Designing a minibinder for an archaeal TaqI-like specificity domain

Our target is an archaeal protein containing a TaqI-like C-terminal specificity domain. The site takes in an exposed strand, a lysine-rich set of loops and an adjoining helical surface.

The target sequence is: MITKEQGKEEIKKLVETPAILMKKVCFTPTATILTNNDYVPVNTVYVIHSKKNVPLEYLLAILNSKLIGFYTRRKYGATAMRGGFIELRTFEIEKIPIKIDQKLLPQITKNSSHLLSLNKRLNEIKDKQTDEKARLEKEIQKTDDEIDQEVYKIYGITKEEQKIIEESLK

We start from this 81-residue binder: DDDDEKAALIVYDPDGDDDDNVSKNESVEQNPDLADEFDSDFDEFLEDDDDSPEGRVARRIFRIFRRLWRRYRRRLRRRRQ

Structure prediction before any mutation:
């Protein structure tokens, strides 16, 4: 059901889950998975579903990857807003060619699920547990790097190209 | 190996009116003309003359992606037959 509040607040709609939520305005594609039905502000996110029997975690890994980040920056960065942020359109996201690699699908899905769990735990801790926070941040970075390597492998991106991509995004 | 599936995404704008979205269940699979439009869009970026390392990498990535879309377009036409 679409909820519209009194003209002074953001309009929200109920999103059926599971679904990927992707920011409309971003530096690079920035998305997560919504697991419980909830109302989301219609002006800040797109809702993405899989039309194949492909795990959303696999799609999420590709969408959030440095490869796809570099692609979107090169394609749309010339019209970036102040601060370098871009506003993506639905057709621009639909043009992202998702390559499904059945060999890598299980490990990418597992790593993406792991990353989601680590980020959830990190948000729950805030600043209460300095040692656990540091451990989580290290594991998040490791898992994120592993996902990016798997995505590069899916698309056949060479080590030299990977270095250029990653330097470009810093 | 037929593990390549390019258009696995359905993107919905909850703020959009129906004119600026594919309708709720429509997708590139249901409209082959949209697949052709997506394929041709890469040509603009392949003509970029940026010879820096970043420019060369970008053009290679755009060629990879265009190739995936061309393969997907052929599959869509076969299913309609």
């Amino acid at each position: 059901m679409i909820t519209k509040e009194q003209g002074k607040e953001e309009i929200k709609k109920l999103v059926e889950t599971p679904a990927i939520l992707m920011k409309k305005v971003c530096f690079t594609p920035t998305a997560t998975i919504l697991t419980n039905n909830d109302y989301v502000p219609v002006n800040t996110v797109y809702v993405i579903h899989s039309k194949k029997n492909v795990p959303l975690e696999y799609l999420l890994a590709i969408l959030n990857s440095k490869l796809i980040g570099f692609y979107t920056r090169r394609k749309y960065g010339a019209t970036a807003m102040r601060g370098g942020f871009i506003e993506l359109r639905t057709f621009e996201i639909e043009k992202i060619p998702i390559k499904i690699d059945q060999k890598l699908l299980p490990q990418i899905t597992k790593n993406s699920s792991h990353l989601l769990s680590l980020n959830k735990r990190l948000n729950e801790i805030k600043d209460k547990q300095t040692d656990e926070k540091a451990r989580l941040e290290k594991e998040i970075q490791k898992t994120d790097d592993e996902i990016d390597q798997e995505v590069y492998k899916i698309y056949g991106i060479t080590k030299e190209e990977q270095k250029i991509i990653e330097e470009s995004l810093k | 190996d037929d593990d390549d599936e390019k258009a696995a995404l359905i993107v919905y704008d909850p703020d959009g009116d129906d004119d600026d979205n594919v309708s709720k269940n429509e997708s590139v699979e249901q409209n082959p003309d949209l697949a052709d439009e997506f394929d041709s869009d890469f040509d603009e970026f392949l003509e970029d003359d940026d010879d820096s390392p970043e420019g060369r990498v970008a053009r290679r990535i755009f060629r990879i992606f265009r190739r995936l879309w061309r393969r997907y377009r052929r599959r869509l036409r076969r299913r309609r037959q």

The binder lays a strand alongside target Val47 and His49, while its second and third helices cover the region around target Phe70, Tyr71 and Pro97. Every structure and binding outcome here comes from computation, and none has been measured. Each trial adds mutations to the best design so far, which we call the reference.

Trial 1 combines L9F and D48S. Binder Leu9 sits against target Ile48, Leu59 and Ile98, and Asp48 forms a salt bridge with target Arg74. Predicted binding is unchanged, so the reference stays. The phenylalanine also reaches target Ile93 and Glu94, while the serine makes no lasting contact. Either both changes matter little or they cancel.

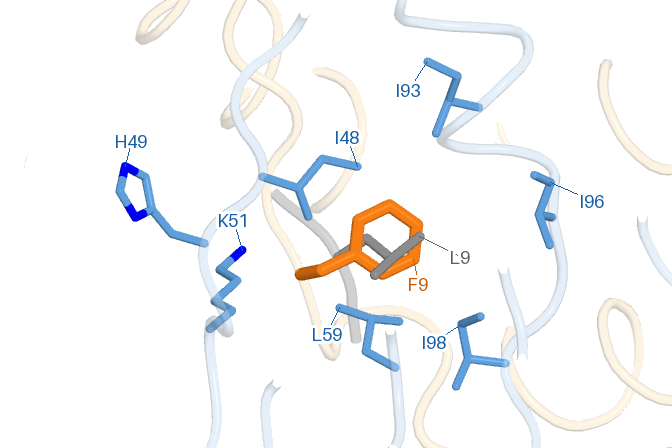
L9F beside target Ile48, Leu59, Ile93 and Ile98, with the old side chain gray, the new one orange and target residues blue. Each close-up shows one of several predicted models, with close polar atoms joined by dashes; the text follows the consensus of the predictions, so the two can differ.

Trial 2 makes P14L and L68R. Binder Pro14 touches target Val42 and Val47, with a backbone hydrogen bond to Lys13. Leu68, on the third helix, lies against target Pro97, Lys99 and Tyr155. Predicted affinity decreases sharply, and we discard both. Leu14 finds hydrophobic neighbours but loses the hydrogen bond. Arg68 gives up Pro97 and Tyr155 and brings positive charge close to Lys99, a plausible penalty, though either mutation could be responsible.

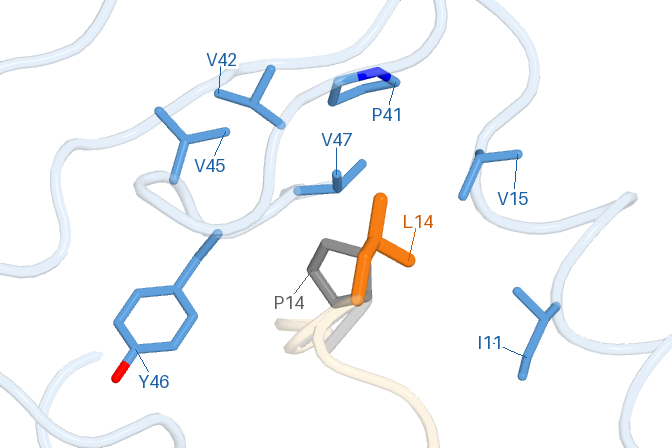
P14L near target Val15, Pro41, Val42 and Val47.

Trial 3 brings A8V, E29Q and F45W. Binder Ala8 bonds to the backbone of target Lys51, Glu29 grazes that lysine, and Phe45 rests on target Lys75. The design comes out level in the prediction and is set aside. Val8 keeps the bond and adds target Leu59 and Ile98, Gln29 stays peripheral, and Trp45 still rests on Lys75. The extra bulk brings no evident benefit.

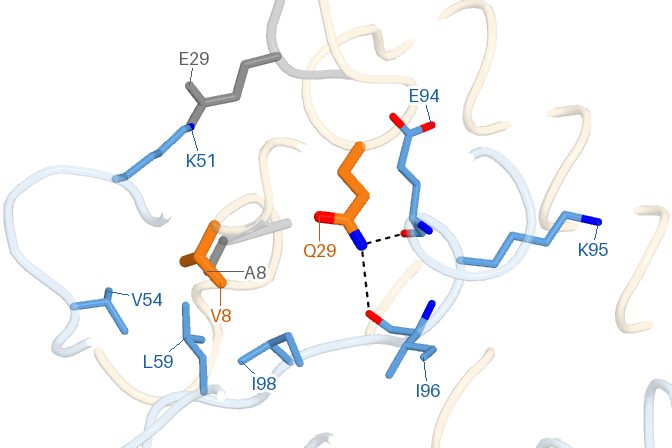
A8V and E29Q with target Lys51, Leu59, Glu94 and Ile98.

Trial 4 pairs K6V with F45E. Binder Lys6, in the opening loop, only brushes target Ile96 and Ile98, and Phe45, on the second helix, leans on target Lys75. This design outperforms the reference in silico and replaces it. Val6 settles against target Pro97, and Glu45 adds a salt bridge to Lys75. Binder residues 5 and 7 also gain backbone bonds to target Ile100 and Ile98. A better-seated loop and a complementary charge may both contribute.

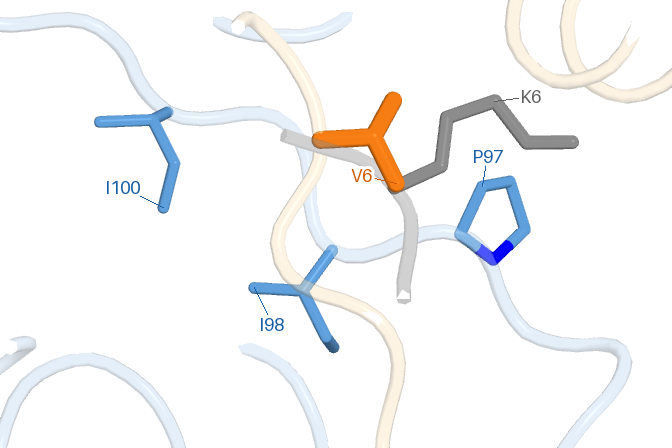
K6V alongside target Pro97, Ile98 and Ile100.

In trial 5 we have L9I, D13R and D15G. Binder Leu9 occupies its hydrophobic patch, Asp13 pairs with target Lys24 and touches Tyr46, and Asp15 meets target Val42. The modelled interaction is about as strong as before, and nothing is kept. Ile9 holds most of the patch, Arg13 loses the salt bridge but reaches Val42, and Gly15 makes almost no contact. New contacts from binder Pro14 may offset the losses.

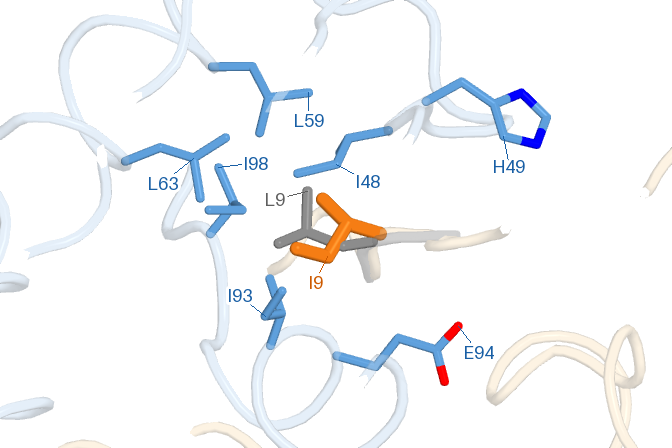
L9I among target Ile48, Leu59, Ile93 and Ile98.

Trial 6 changes the third helix with R60N and F65W. Binder Arg60 makes a salt bridge to target Glu161 and a hydrogen bond to the Gly156 backbone. Phe65 nestles among target Ile68, Tyr71, Pro97 and Tyr155. Predicted affinity holds steady, as does the reference. Asn60 hydrogen-bonds to Glu161, and Trp65 keeps the same neighbours, which suggests room for a larger ring.

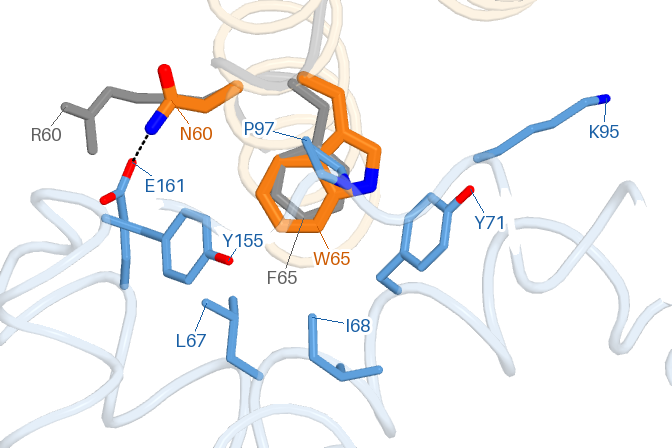
F65W and R60N with target Ile68, Tyr71, Pro97, Tyr155 and Glu161.

Trial 7 introduces A7M and D15K. Binder Ala7 contacts target Lys52, Ile98 and Ile100, and Asp15 touches target Val42. Predicted binding is essentially unchanged, and neither mutation carries forward. Met7 extends toward target Val54 and Leu59, and Lys15 hydrogen-bonds to target Asn43. However, binder Ile10 loses its backbone pairing with target His49, perhaps cancelling those gains.

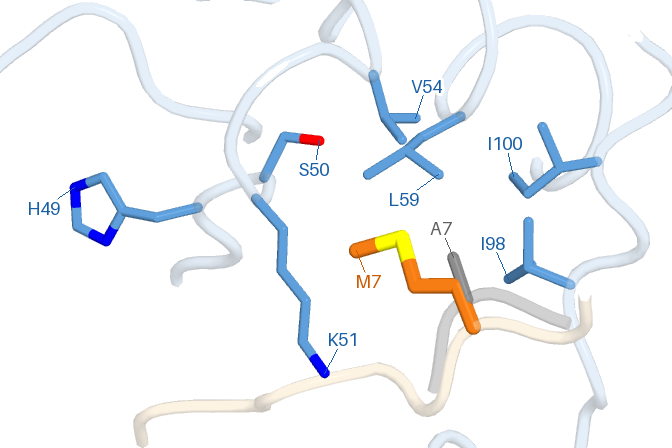
A7M near target Val54, Leu59, Ile98 and Ile100.

Trial 8 consists of F38Y and I61Q. Binder Phe38, on the second helix, contacts target Glu94 and Lys95, and Ile61, on the third, fits against target Leu67, Phe70 and Tyr71. The design comes out far behind in the prediction and is dropped. The binder shifts, Tyr38 scarcely reaches Lys95, and Gln61 leaves Leu67 and Tyr71 to hydrogen-bond with target Arg74. A polar amide probably suits that hydrophobic patch poorly, although its effect is not isolated.

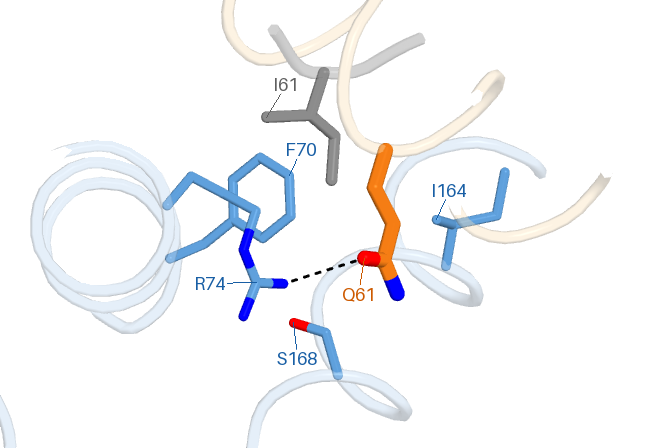
I61Q near target Phe70 and Arg74, with the old binder superimposed on the new pose.

Trial 9 makes Y12I and K24Q. Binder Tyr12 pairs its backbone with target Val47 and leans on that residue, while binder Lys24, on the first helix, hydrogen-bonds to target Thr90. Predicted affinity increases, giving us a new reference. Ile12 retains only the backbone pairing. Gln24 lies against target Phe91 and bonds through its backbone to target Glu94, and binder Glu5 gains a salt bridge to target Lys99. Better seating of the first helix is one possible explanation.

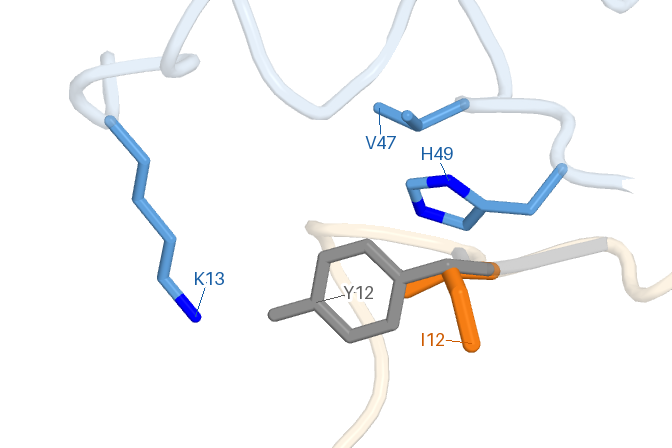
Y12I beside target Lys13, Val47 and His49.

Trial 10 combines D2W, E45Q and E54I. Binder Asp2 skims target Lys52, Glu45 lies against target Lys75, and Glu54 touches target Phe70 and Ile164. The modelled interaction gets weaker, so we keep the reference. Trp2 finds little to hold, Gln45 stays on Lys75, and Ile54 trades Ile164 for target Ser168. Removing three acidic side chains near a lysine-rich site may cost attraction, but the contacts single out no cause.

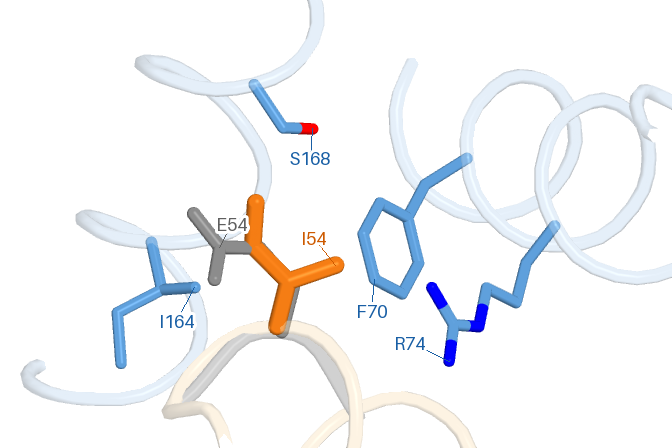
E54I with target Phe70, Arg74, Ile164 and Ser168.

For trial 11, the mutations are E5F and S23N. Binder Glu5 has its salt bridge to target Lys99 and backbone bond to Ile100, and Ser23 hydrogen-bonds to target Glu94. The prediction is about even, and the reference stands. Phe5 keeps the backbone bond and rests against target Lys52 and Ile100, while Asn23 still bonds to Glu94. The salt bridge appears replaceable.

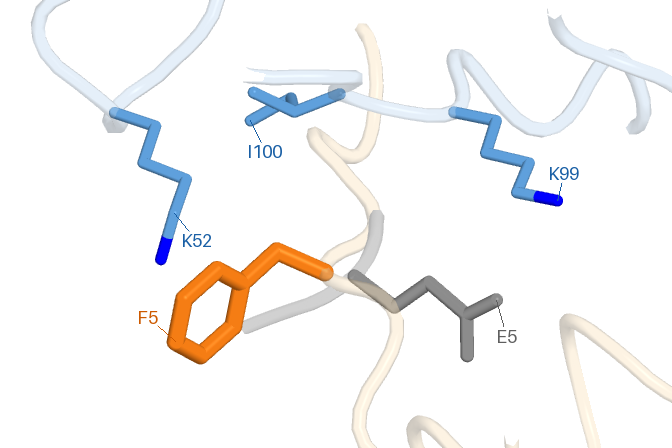
E5F among target Lys52, Lys99 and Ile100.

Trial 12 brings E5D, I61E and F62Y. Binder Glu5 holds target Lys99 and Ile100, Ile61 sits on target Leu67, Phe70 and Tyr71, and Phe62 contacts target Tyr71 and Lys75. Predicted binding is greatly reduced, and all three are rejected. The binder moves, leaving Asp5 with glancing contacts and Tyr62 with no stable partner. Glu61 abandons Leu67 and Tyr71 for a salt bridge with target Arg74. As with glutamine, a polar contact there seems a poor exchange for hydrophobic packing, though the other mutations may share the blame.

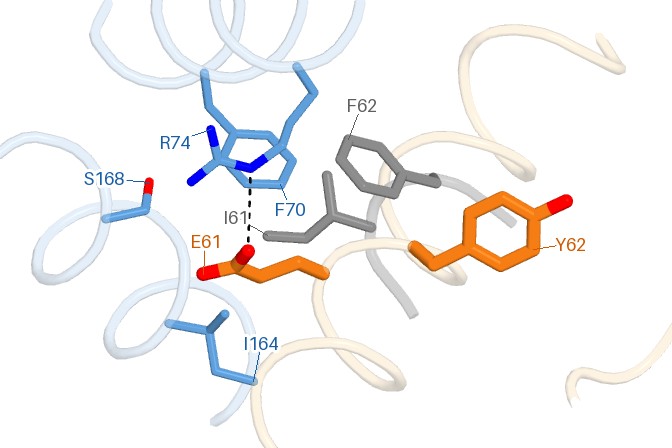
I61E and F62Y near target Phe70, Arg74 and Ile164, with the old binder superimposed on the new pose.

Trial 13 pairs D2N with E54N. Binder Asp2 is at the fringe of target Lys52, and Glu54 meets target Phe70 and Ile164. This design matches the reference in silico and is not adopted. Asn2 has no steady partner, while Asn54 keeps Phe70 and hydrogen-bonds to target Arg74 and Ser168. So these two charges seem dispensable, at least with asparagine in their place.

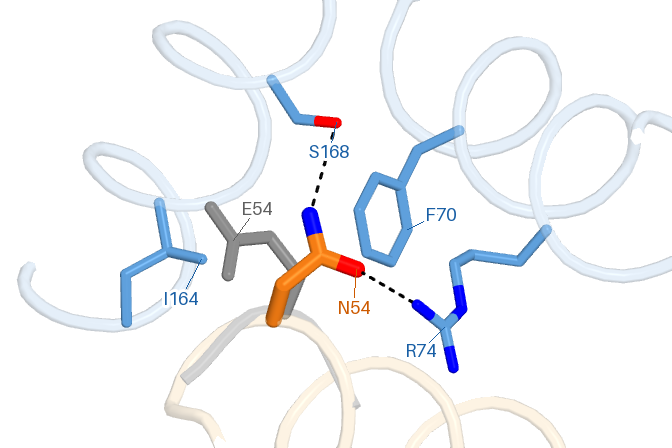
E54N with target Phe70, Arg74 and Ser168.

Trial 14 makes A8H and F42I. Binder Ala8 touches target Lys51 and bonds to its backbone, and Phe42, on the second helix, meets target Tyr71. Predicted affinity decreases, and the reference remains. His8 makes a backbone bond to target Ser50 instead, and Ile42 loses touch with the target. The shorter side chain may be unable to reach Tyr71.

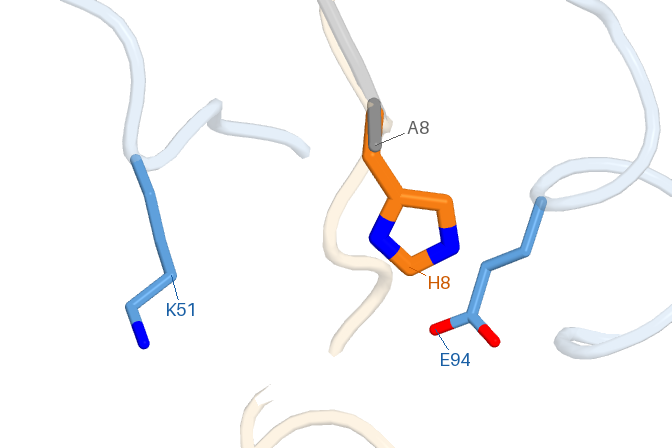
A8H with target Lys51 and Glu94.

Trial 15 has A8P, I10L and I12Y, which restores the original tyrosine. Binder Ala8 and Ile10 both touch target Lys51, and the backbones of Ile10 and Ile12 pair with target His49 and Val47. The design comes out ahead in the prediction and becomes the reference. Pro8 makes a backbone bond to target Ser50 and rests on Lys52. Leu10 and Tyr12 preserve the strand pairing and add side-chain contacts with His49 and Val47, respectively. Proline may stiffen the approach to a better-packed strand, but we cannot divide the credit.

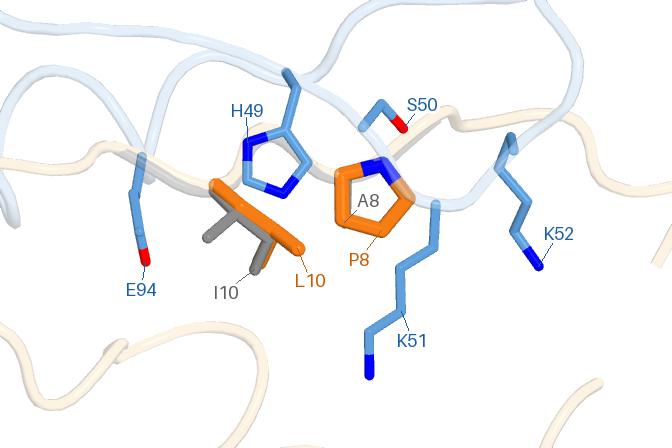
I10L and A8P along target His49, Ser50, Lys51 and Lys52.

Trial 16 combines V11I, F42L and F62M. Binder Val11 fits among target Tyr46, Ile48, Thr90, Ile93 and Glu94. Phe42 contacts target Tyr71 and Lys95, and Phe62 contacts Tyr71 and Lys75. The variant underperforms in silico and is discarded. Ile11 loses Glu94, including a backbone hydrogen bond, while Met62 keeps its partners. Leu42 disengages just as isoleucine did, hinting that this position needs the reach of a ring.

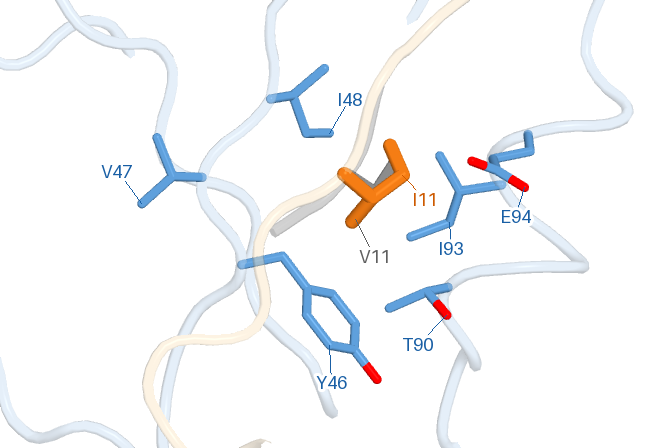
V11I among target Tyr46, Ile48, Thr90, Ile93 and Glu94.

Trial 17 introduces E26K and D48N. Binder Glu26, on the first helix, forms a salt bridge with target Lys51, and Asp48 only grazes target Arg74. Predicted binding is reduced, so neither is kept. Both new side chains lack stable contacts, and binder Ser23 and Gln24 lose their bonds to target Glu94. Reversing the charge opposite Lys51 may unsettle the first helix.

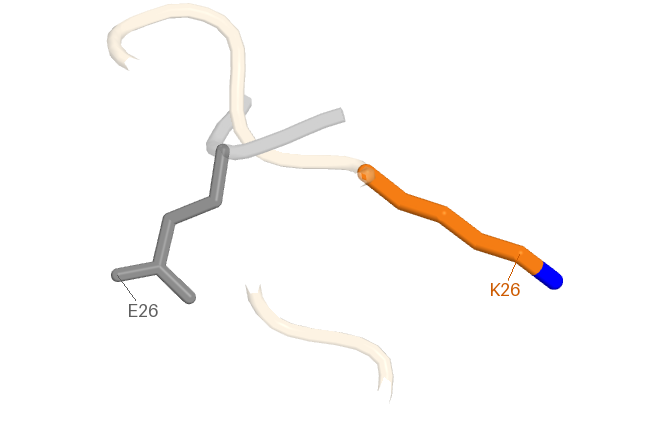
E26K, with the old binder superimposed on the new pose and no target residue near enough to draw.

Trial 18 makes V57N and I61V on the third helix. Binder Val57 sits among target Phe70, Glu161, Ile164 and Ile165, and Ile61 against target Leu67, Phe70 and Tyr71. The modelled interaction gets weaker, and we retain the reference. Asn57 hydrogen-bonds to the Glu161 backbone but loses Ile165, while Val61 keeps the same neighbours with a smaller side chain. Both plausibly thin the hydrophobic packing.

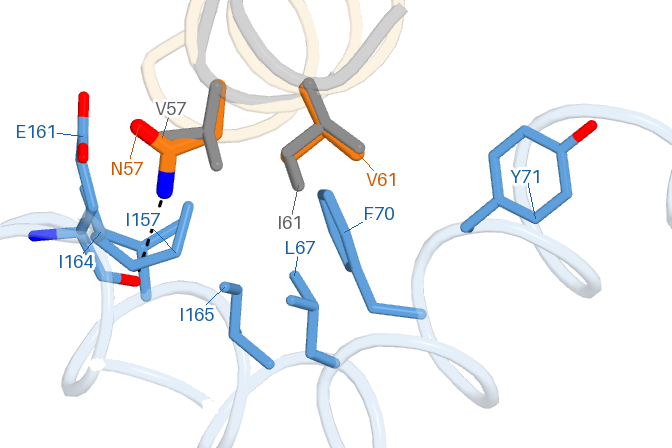
V57N and I61V against target Leu67, Phe70, Tyr71, Glu161 and Ile165.

The best design overall is therefore the one from trial 15, carrying K6V, A8P, I10L, K24Q and F45E. It comes out far ahead of the start in the prediction, with a confidently modelled interface.

Its sequence is: DDDDEVAPLLVYDPDGDDDDNVSQNESVEQNPDLADEFDSDFDEELEDDDDSPEGRVARRIFRIFRRLWRRYRRRLRRRRQ

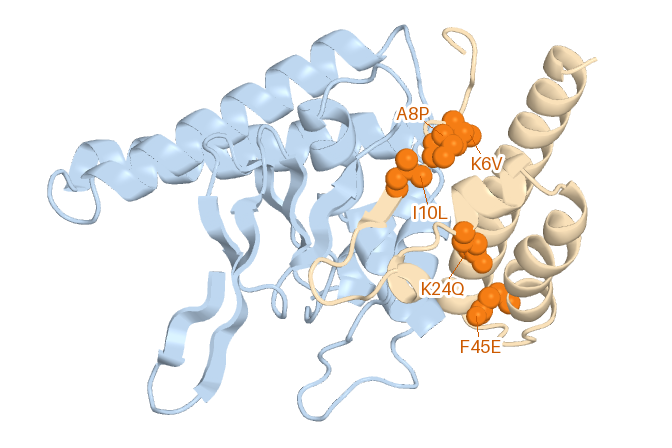
The final complex, with the target pale blue, the binder pale orange and side chains that differ from the start shown as orange spheres.

So what does this target want? Since the mutations came in groups, we are reading patterns. The predictions favor a binder strand paired with target Val47 and His49, carrying Leu10, Val11 and Tyr12 and flanked by Pro8 and Pro14. They favor a small hydrophobic residue at binder position 6 against target Pro97, and a hydrophobic one at 9. On the helices, they favor nonpolar Val57, Ile61, Phe62 and Leu68, with aromatic rings at 42 and 65, covering the surface around target Phe70, Tyr71 and Pro97. At the edges, they favor glutamine at 24 beside target Phe91, and glutamates at 26 and 45 facing target Lys51 and Lys75.

They argue against polar side chains at binder positions 57 and 61, replacing the ring at 42 with leucine or isoleucine, and positive charge at 26 or 68, where target lysines lie close by.